Engineer: The target is a PepSY domain-containing protein from Thermoplasma, possibly a single domain of it: MERDEAISKITDDLKKRYSDLKFIGADSLKHDDTLKEYSIIVKYKVRNEDRATVYYFDESGKILRHFNL

The starting binder is a nanobody, numbered sequentially along its chain: QVQLVESGGGSVQAGGSLRLSCAASGNTSRIGTMGWFRQGPGKEREGVASILRTHGYPYYTDSVKGRFTISQDNAKNTIYLQMNSLKPEDTAMYFCAGSLPGLFGGLRVAYYNYWGRGTQVTVSS

Modelled complex:
């Protein structure tokens, strides 16, 4: 999975929940060899409030779970 | 399985500093978030600081922001808590904790599966 692919999937997922989403940025895409998962932190604004969320993906690029930071 | 061992506790005067360490051993790939919790006399255990190990993302309770710093050395499977400008209300038993992998434990006790025995911090006036 590539970083830009992950950001695109996350942006689509966030837009399902927030109509006023403004994407700010993301950290590096990490891979965990034990879990066989990718993870990335994204930063964005909703209603002018800064937010950060960590997303997890399986190796096929499917979103597994996410947590607000 | 997973063992957490705290060190660095002690007694200091108000305004002083201490640095806590927590070394993880065993199957440490099974730890997602590591953190520090504390319990004062007659109080419930509360979250102090945590770090999402894969990303190095720290999180702090409001009362310690600007005074405490959590950090990690993943090569040693160790986290640290640098405690500056200590106050008598920081007096507590400090516990190291670890959550399951692929989770963000935050400061919620219920999300942590592995616990150390604690190290005492006493801050006198």

Where do they meet?

Analyst: Mostly along the target's strands. From the binder's CDR2, Leu52 rests on target Val54, Tyr57 lies against Ile41 and Leu69, and His55 sits among Asp27, Lys30, Ser39, Ile40 and Ile41. From CDR3, Pro101 touches target Leu35, the Gly102 backbone hydrogen-bonds to Arg65, and Leu103 and Phe104 cover Phe67. None of these binders has been made or tested, so every structure and outcome is a prediction.

Engineer: How would you classify the first round, S29H+H55E: enhancing, neutral or detrimental?

Analyst: Strongly detrimental in the prediction, with no reliable pose. Binder Ser29, in CDR1, only grazes target Thr34, whereas His55 hydrogen-bonds to Asp27 and Ser39. Glutamate may be repelled by Asp27, though the substitutions aren't tested separately.

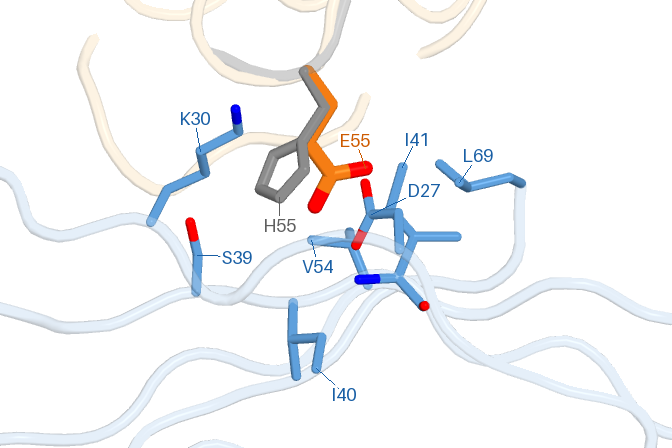
H55E laid onto the earlier pose near target Asp27, Lys30, Ser39 and Ile41, with the old side chain gray, the new one orange and target residues blue. The close-ups each come from a single predicted structure, whose polar contacts are dashed; the discussion ignores those that don't recur across predictions.

Engineer: Does Y57I+F104I weaken or strengthen the grip?

Analyst: It is predicted to weaken it greatly, and no dependable pose emerges. Binder Tyr57 covers target Ile41 and Leu69, while Phe104 covers Phe67 and Leu69. Replacing both rings with smaller, branched side chains may leave that greasy patch poorly filled.

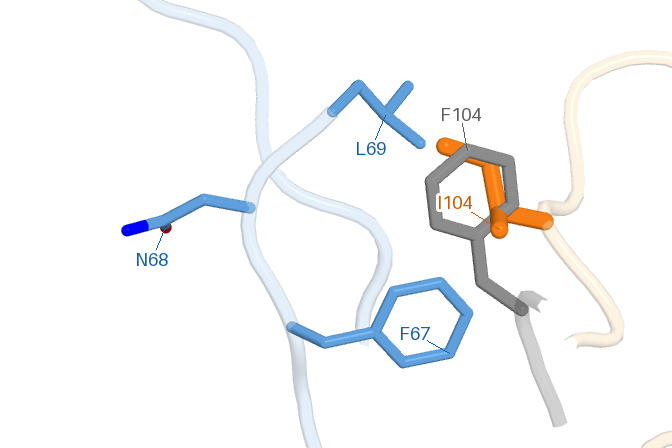
F104I beside target Phe67, Asn68 and Leu69.

Engineer: Would P101I hurt the grip?

Analyst: Yes, the model expects much weaker binding and cannot place the binder with confidence. Binder Pro101 lies against target Leu35. Isoleucine is also hydrophobic, but its branching close to the backbone may not suit this part of the loop.

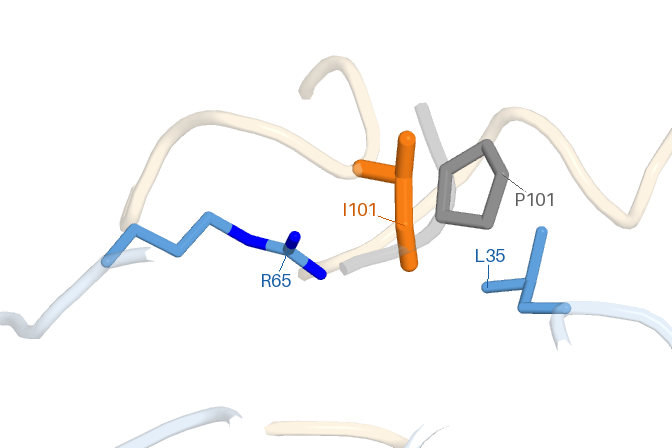
P101I near target Leu35 and Arg65.

Engineer: Is R30I likely to reinforce the interaction?

Analyst: No, the prediction has it undermined. Neither arginine nor isoleucine at this CDR1 position keeps a lasting contact with the target, so the contacts don't explain the loss.

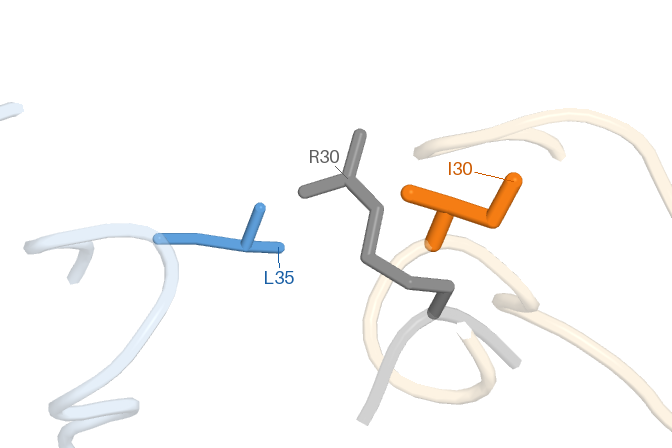
R30I with target Leu35.

Engineer: Is Y57V+F104N an improvement or a regression?

Analyst: A large predicted regression, without a trustworthy pose. The binder again loses the rings lying on target Ile41, Phe67 and Leu69. Valine has little reach and asparagine is polar, so both are plausible misfits.

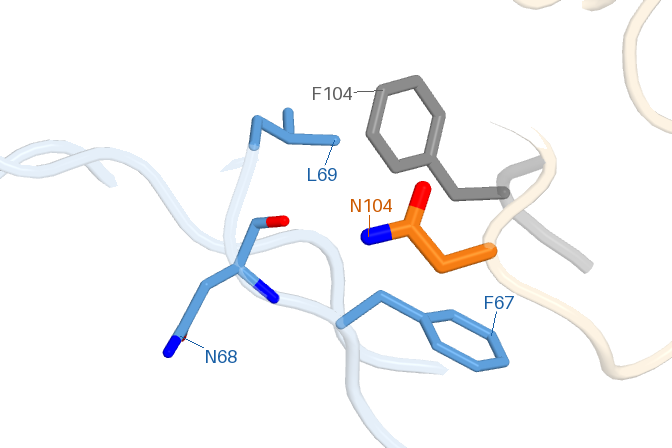
F104N laid onto the earlier pose beside target Phe67, Asn68 and Leu69.

Engineer: Does T54L sacrifice binding strength?

Analyst: No, predicted strength improves, and this becomes the template. Binder Thr54, in CDR2, only brushes target Lys30 and Ser39, but leucine settles against Lys30. Lysine has a hydrocarbon stem beneath its charged tip, which probably gives the longer, nonpolar side chain something to rest on.

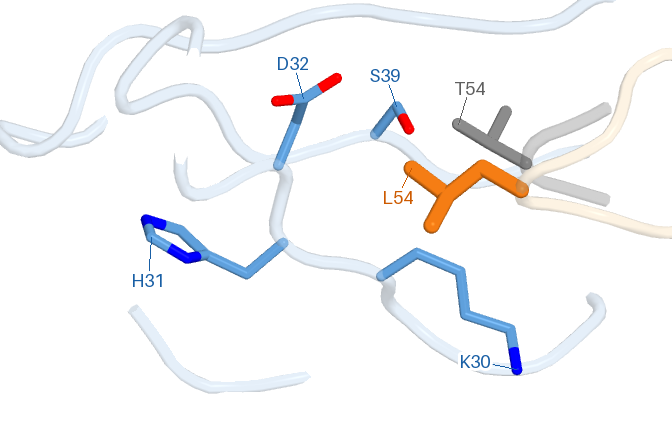
T54L near target Lys30, His31, Asp32 and Ser39.

Engineer: How do you classify P101A?

Analyst: Neutral in the prediction, so the template stays. Binder Ala101 keeps proline's contact with target Leu35, which suggests the ring itself is dispensable.

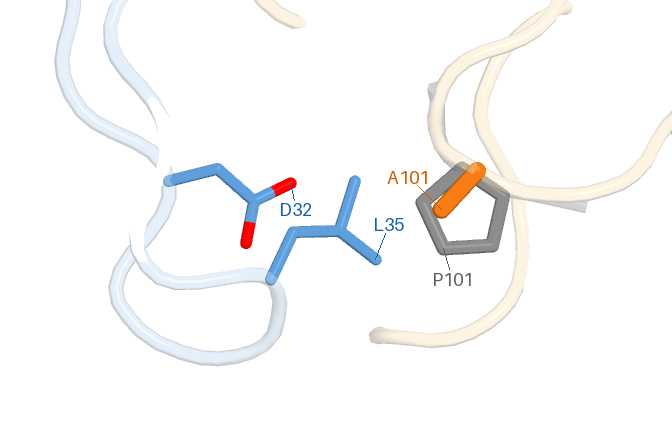
P101A beside target Asp32 and Leu35.

Engineer: Which way does G102E move the grip?

Analyst: The modelled grip weakens. Binder Gly102 bonds to target Arg65 through its backbone, whereas glutamate forms no salt bridge and only skims Phe67. Binder Pro101 takes over the Arg65 bond and leaves Leu35, which Ser29 now touches. The loop seems to shift to make room for a side chain.

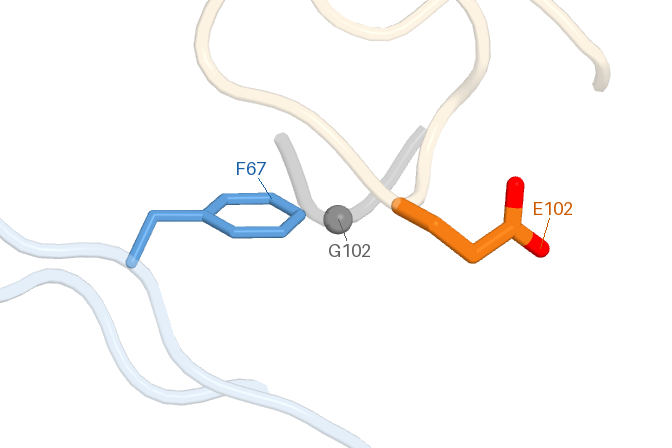
G102E near target Phe67, with the old binder laid onto the new pose.

Engineer: Would G102D+F104L hurt binding?

Analyst: Yes, it is expected to weaken it. Binder Leu104 still meets target Phe67 and Leu69, but Asp102 loses the backbone bond and hardly reaches Arg65 or Phe67. Given G102E, I suspect the loss of glycine, though leucine may contribute.

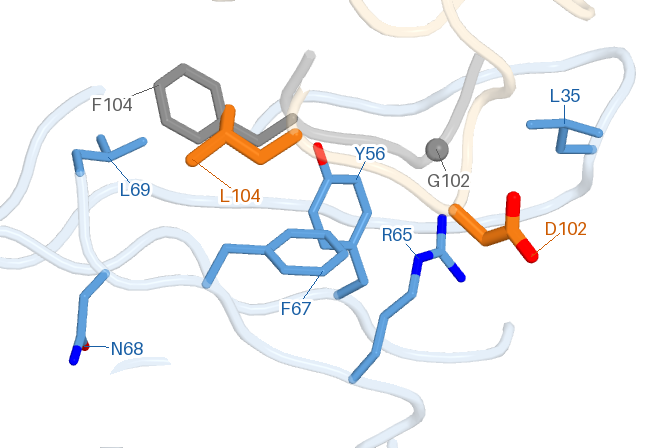
G102D+F104L near target Leu35, Arg65, Phe67 and Leu69.

Engineer: Does F104I alone reinforce the interaction?

Analyst: No, predicted binding is left about as it is, and the template stands. Binder Ile104 keeps target Phe67 and Leu69 and also reaches Val54, so a ring isn't essential here. That points toward losing Tyr57 as the trouble in Y57I+F104I, although the template has since changed.

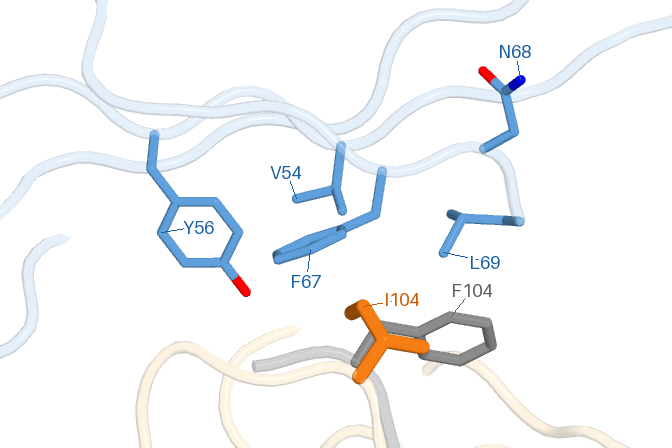
F104I among target Val54, Tyr56, Phe67 and Leu69.

Engineer: Is L54Y+H55N an improvement or a regression on the template?

Analyst: A steep regression by prediction, with no credible pose. In the template, binder Leu54 leans on target Lys30, and His55 hydrogen-bonds to Ser39 while touching Lys30, Ile40 and Ile41. Tyrosine may crowd the spot, or asparagine may fill less of it than histidine's ring does.

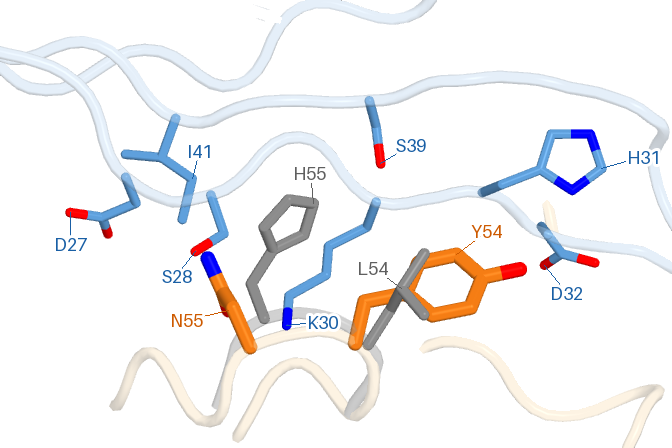
L54Y+H55N laid onto the earlier pose near target Asp27, Lys30, Ser39 and Ile41.

Engineer: Does F104Y+N113V give up any strength?

Analyst: No, computed strength rises, and the template takes both substitutions. Binder Tyr104 covers target Phe67 and Leu69 just as phenylalanine does, and position 113, in CDR3, stays clear of the target either way. The contacts reveal neither the reason nor which substitution deserves credit.

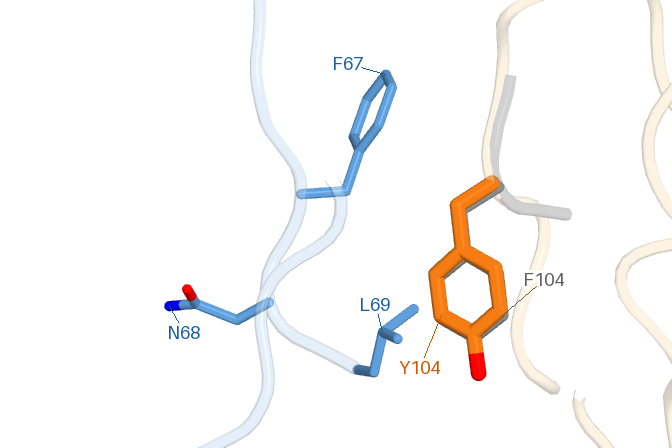
F104Y beside target Phe67, Asn68 and Leu69.

Engineer: Is L100P+P101R enhancing, neutral or detrimental?

Analyst: Enhancing in the prediction, and both join the template. Binder Arg101 retains target Leu35, extends to Thr34 and Asp32, and forms a salt bridge with Asp32. Its slender stem and positive tip seem suited to a greasy spot beside an acid. Position 100 has no stable target contact before or after, but proline could stiffen the loop, so arginine can't take sole credit.

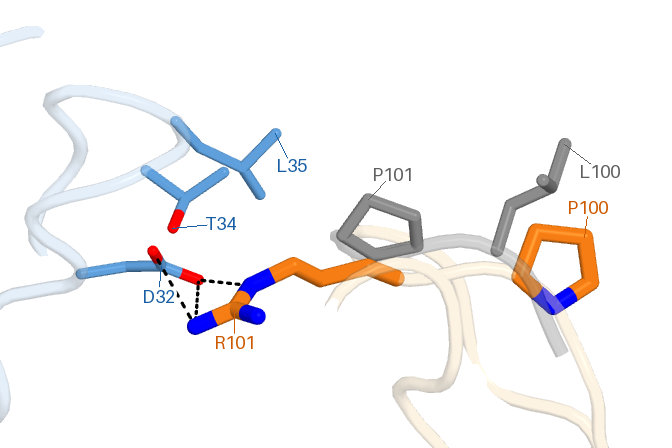
L100P+P101R near target Asp32, Thr34 and Leu35.

Engineer: Does H55L strengthen or weaken the grip?

Analyst: It weakens the predicted grip sharply. Binder Leu55 keeps histidine's neighbors and adds target Val54, but cannot hydrogen-bond to Ser39. Binder Arg101 loses Thr34 and its Asp32 salt bridge and ends up near the like-charged Arg65, while Gly102 loses its backbone bond. New contacts from binder Ser29 to Leu35 and Leu52 to Leu69 don't compensate. Histidine probably helps align the whole interface.

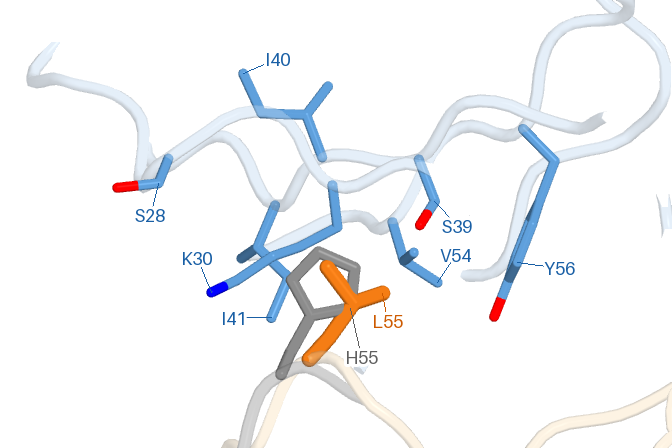
H55L among target Lys30, Ser39, Ile40, Ile41 and Val54.

Engineer: Would Y104P hurt the grip?

Analyst: Yes, severely, according to the model. Binder Pro104 holds on to target Phe67 but misses Leu69. Binder Leu103 also comes off Phe67, and Leu52 off Val54. Proline's short reach and constrained backbone likely disturb the surrounding packing.

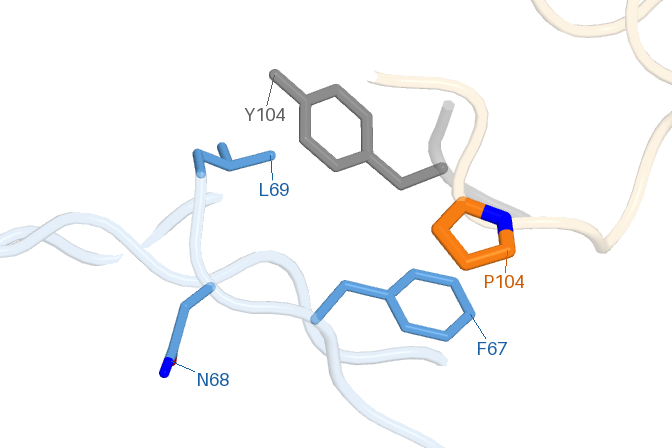
Y104P beside target Phe67, Asn68 and Leu69.

Engineer: Is L103H+Y104F likely to reinforce binding?

Analyst: No, it is predicted to undermine it. Binder His103 still touches target Phe67, and Phe104 keeps Phe67 and Leu69, but Leu52 parts from Val54. The more polar histidine may suit Phe67 less than leucine does, or the tyrosine hydroxyl may matter.

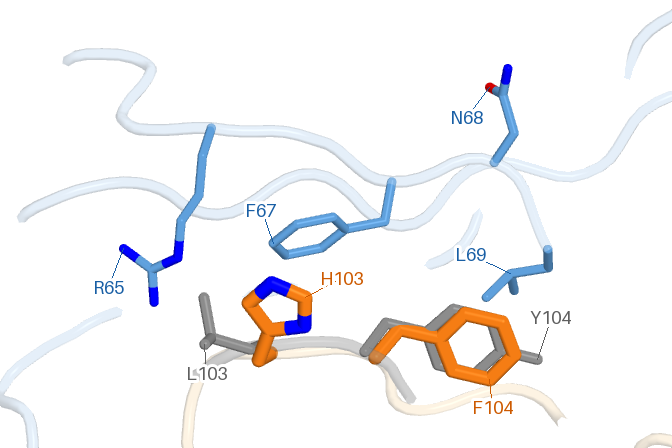
L103H+Y104F near target Arg65, Phe67 and Leu69.

Engineer: Does L103A+Y104K improve on the template or regress?

Analyst: It regresses in the prediction. Binder Ala103 scarcely reaches target Phe67, Lys104 keeps Phe67 but loses Leu69, and Leu52 again leaves Val54. A short side chain next to a charged one probably covers this hydrophobic patch poorly.

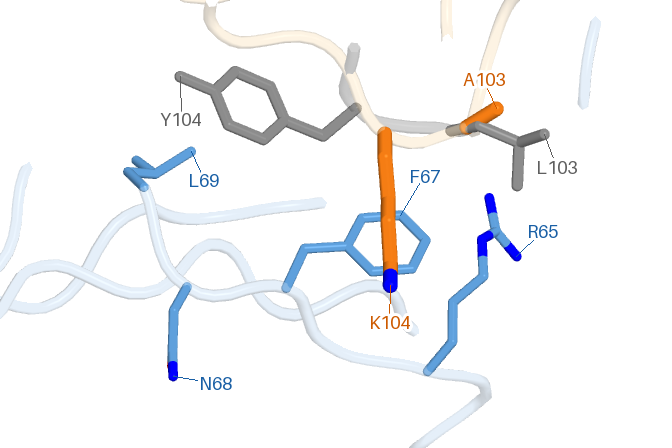
L103A+Y104K near target Arg65, Phe67 and Leu69.

Engineer: Does L54G+Y104F sacrifice strength?

Analyst: Yes, a great deal of predicted strength. Binder Gly54 all but loses target Lys30, while Phe104 keeps Phe67 and Leu69. A regained hydrogen bond from binder His55 to Asp27 doesn't rescue it. Given the gain from T54L, removing leucine is the likelier cause, though it isn't isolated here.

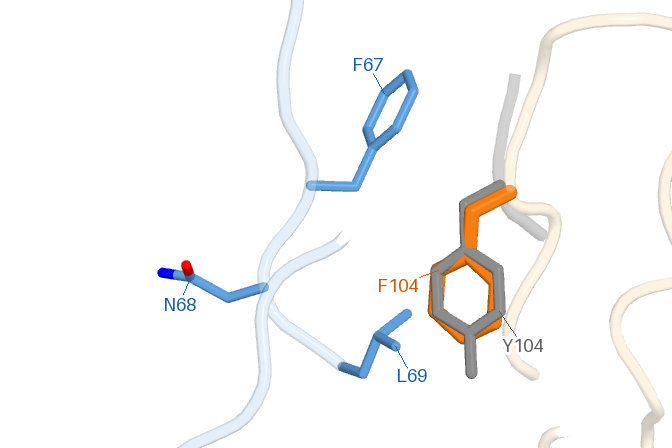
Y104F beside target Phe67, Asn68 and Leu69.

Engineer: Which design comes out best overall?

Analyst: The one carrying T54L+L100P+P101R+F104Y+N113V, with a confidently modelled interface and far better predicted binding than the start: QVQLVESGGGSVQAGGSLRLSCAASGNTSRIGTMGWFRQGPGKEREGVASILRLHGYPYYTDSVKGRFTISQDNAKNTIYLQMNSLKPEDTAMYFCAGSPRGLYGGLRVAYYVYWGRGTQVTVSS

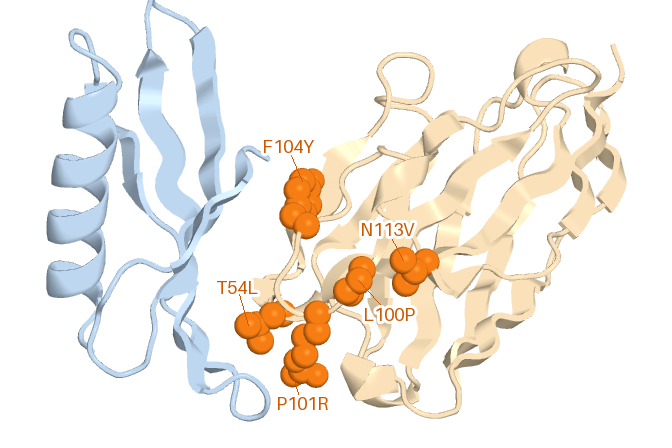
The final complex, with the target pale blue, the binder pale orange and side chains that differ from the start as orange spheres.

Engineer: So what does this target want from a binder?

Analyst: In CDR2, the predictions favor leucine at 54 against target Lys30, histidine at 55 bonding to Ser39, and tyrosine at 57 over Ile41 and Leu69, with Leu52 resting on Val54. Every variant lacking His55 or Tyr57 fares far worse, though only H55L is a lone change.

In CDR3, they favor arginine at 101 reaching target Asp32, alongside Pro100, then glycine at 102 bonding to Arg65 and leucine at 103 on Phe67. Position 104 needs a sizeable, largely hydrophobic side chain spanning Phe67 and Leu69. The best design has tyrosine there, introduced with Val113, but phenylalanine and isoleucine also serve.

They disfavor isoleucine at binder positions 30 and 101, acids at 102 despite the nearby target arginine, and proline at 104. Combinations that strip the side chain from 54 or put small or polar residues over target Phe67 also lose predicted binding.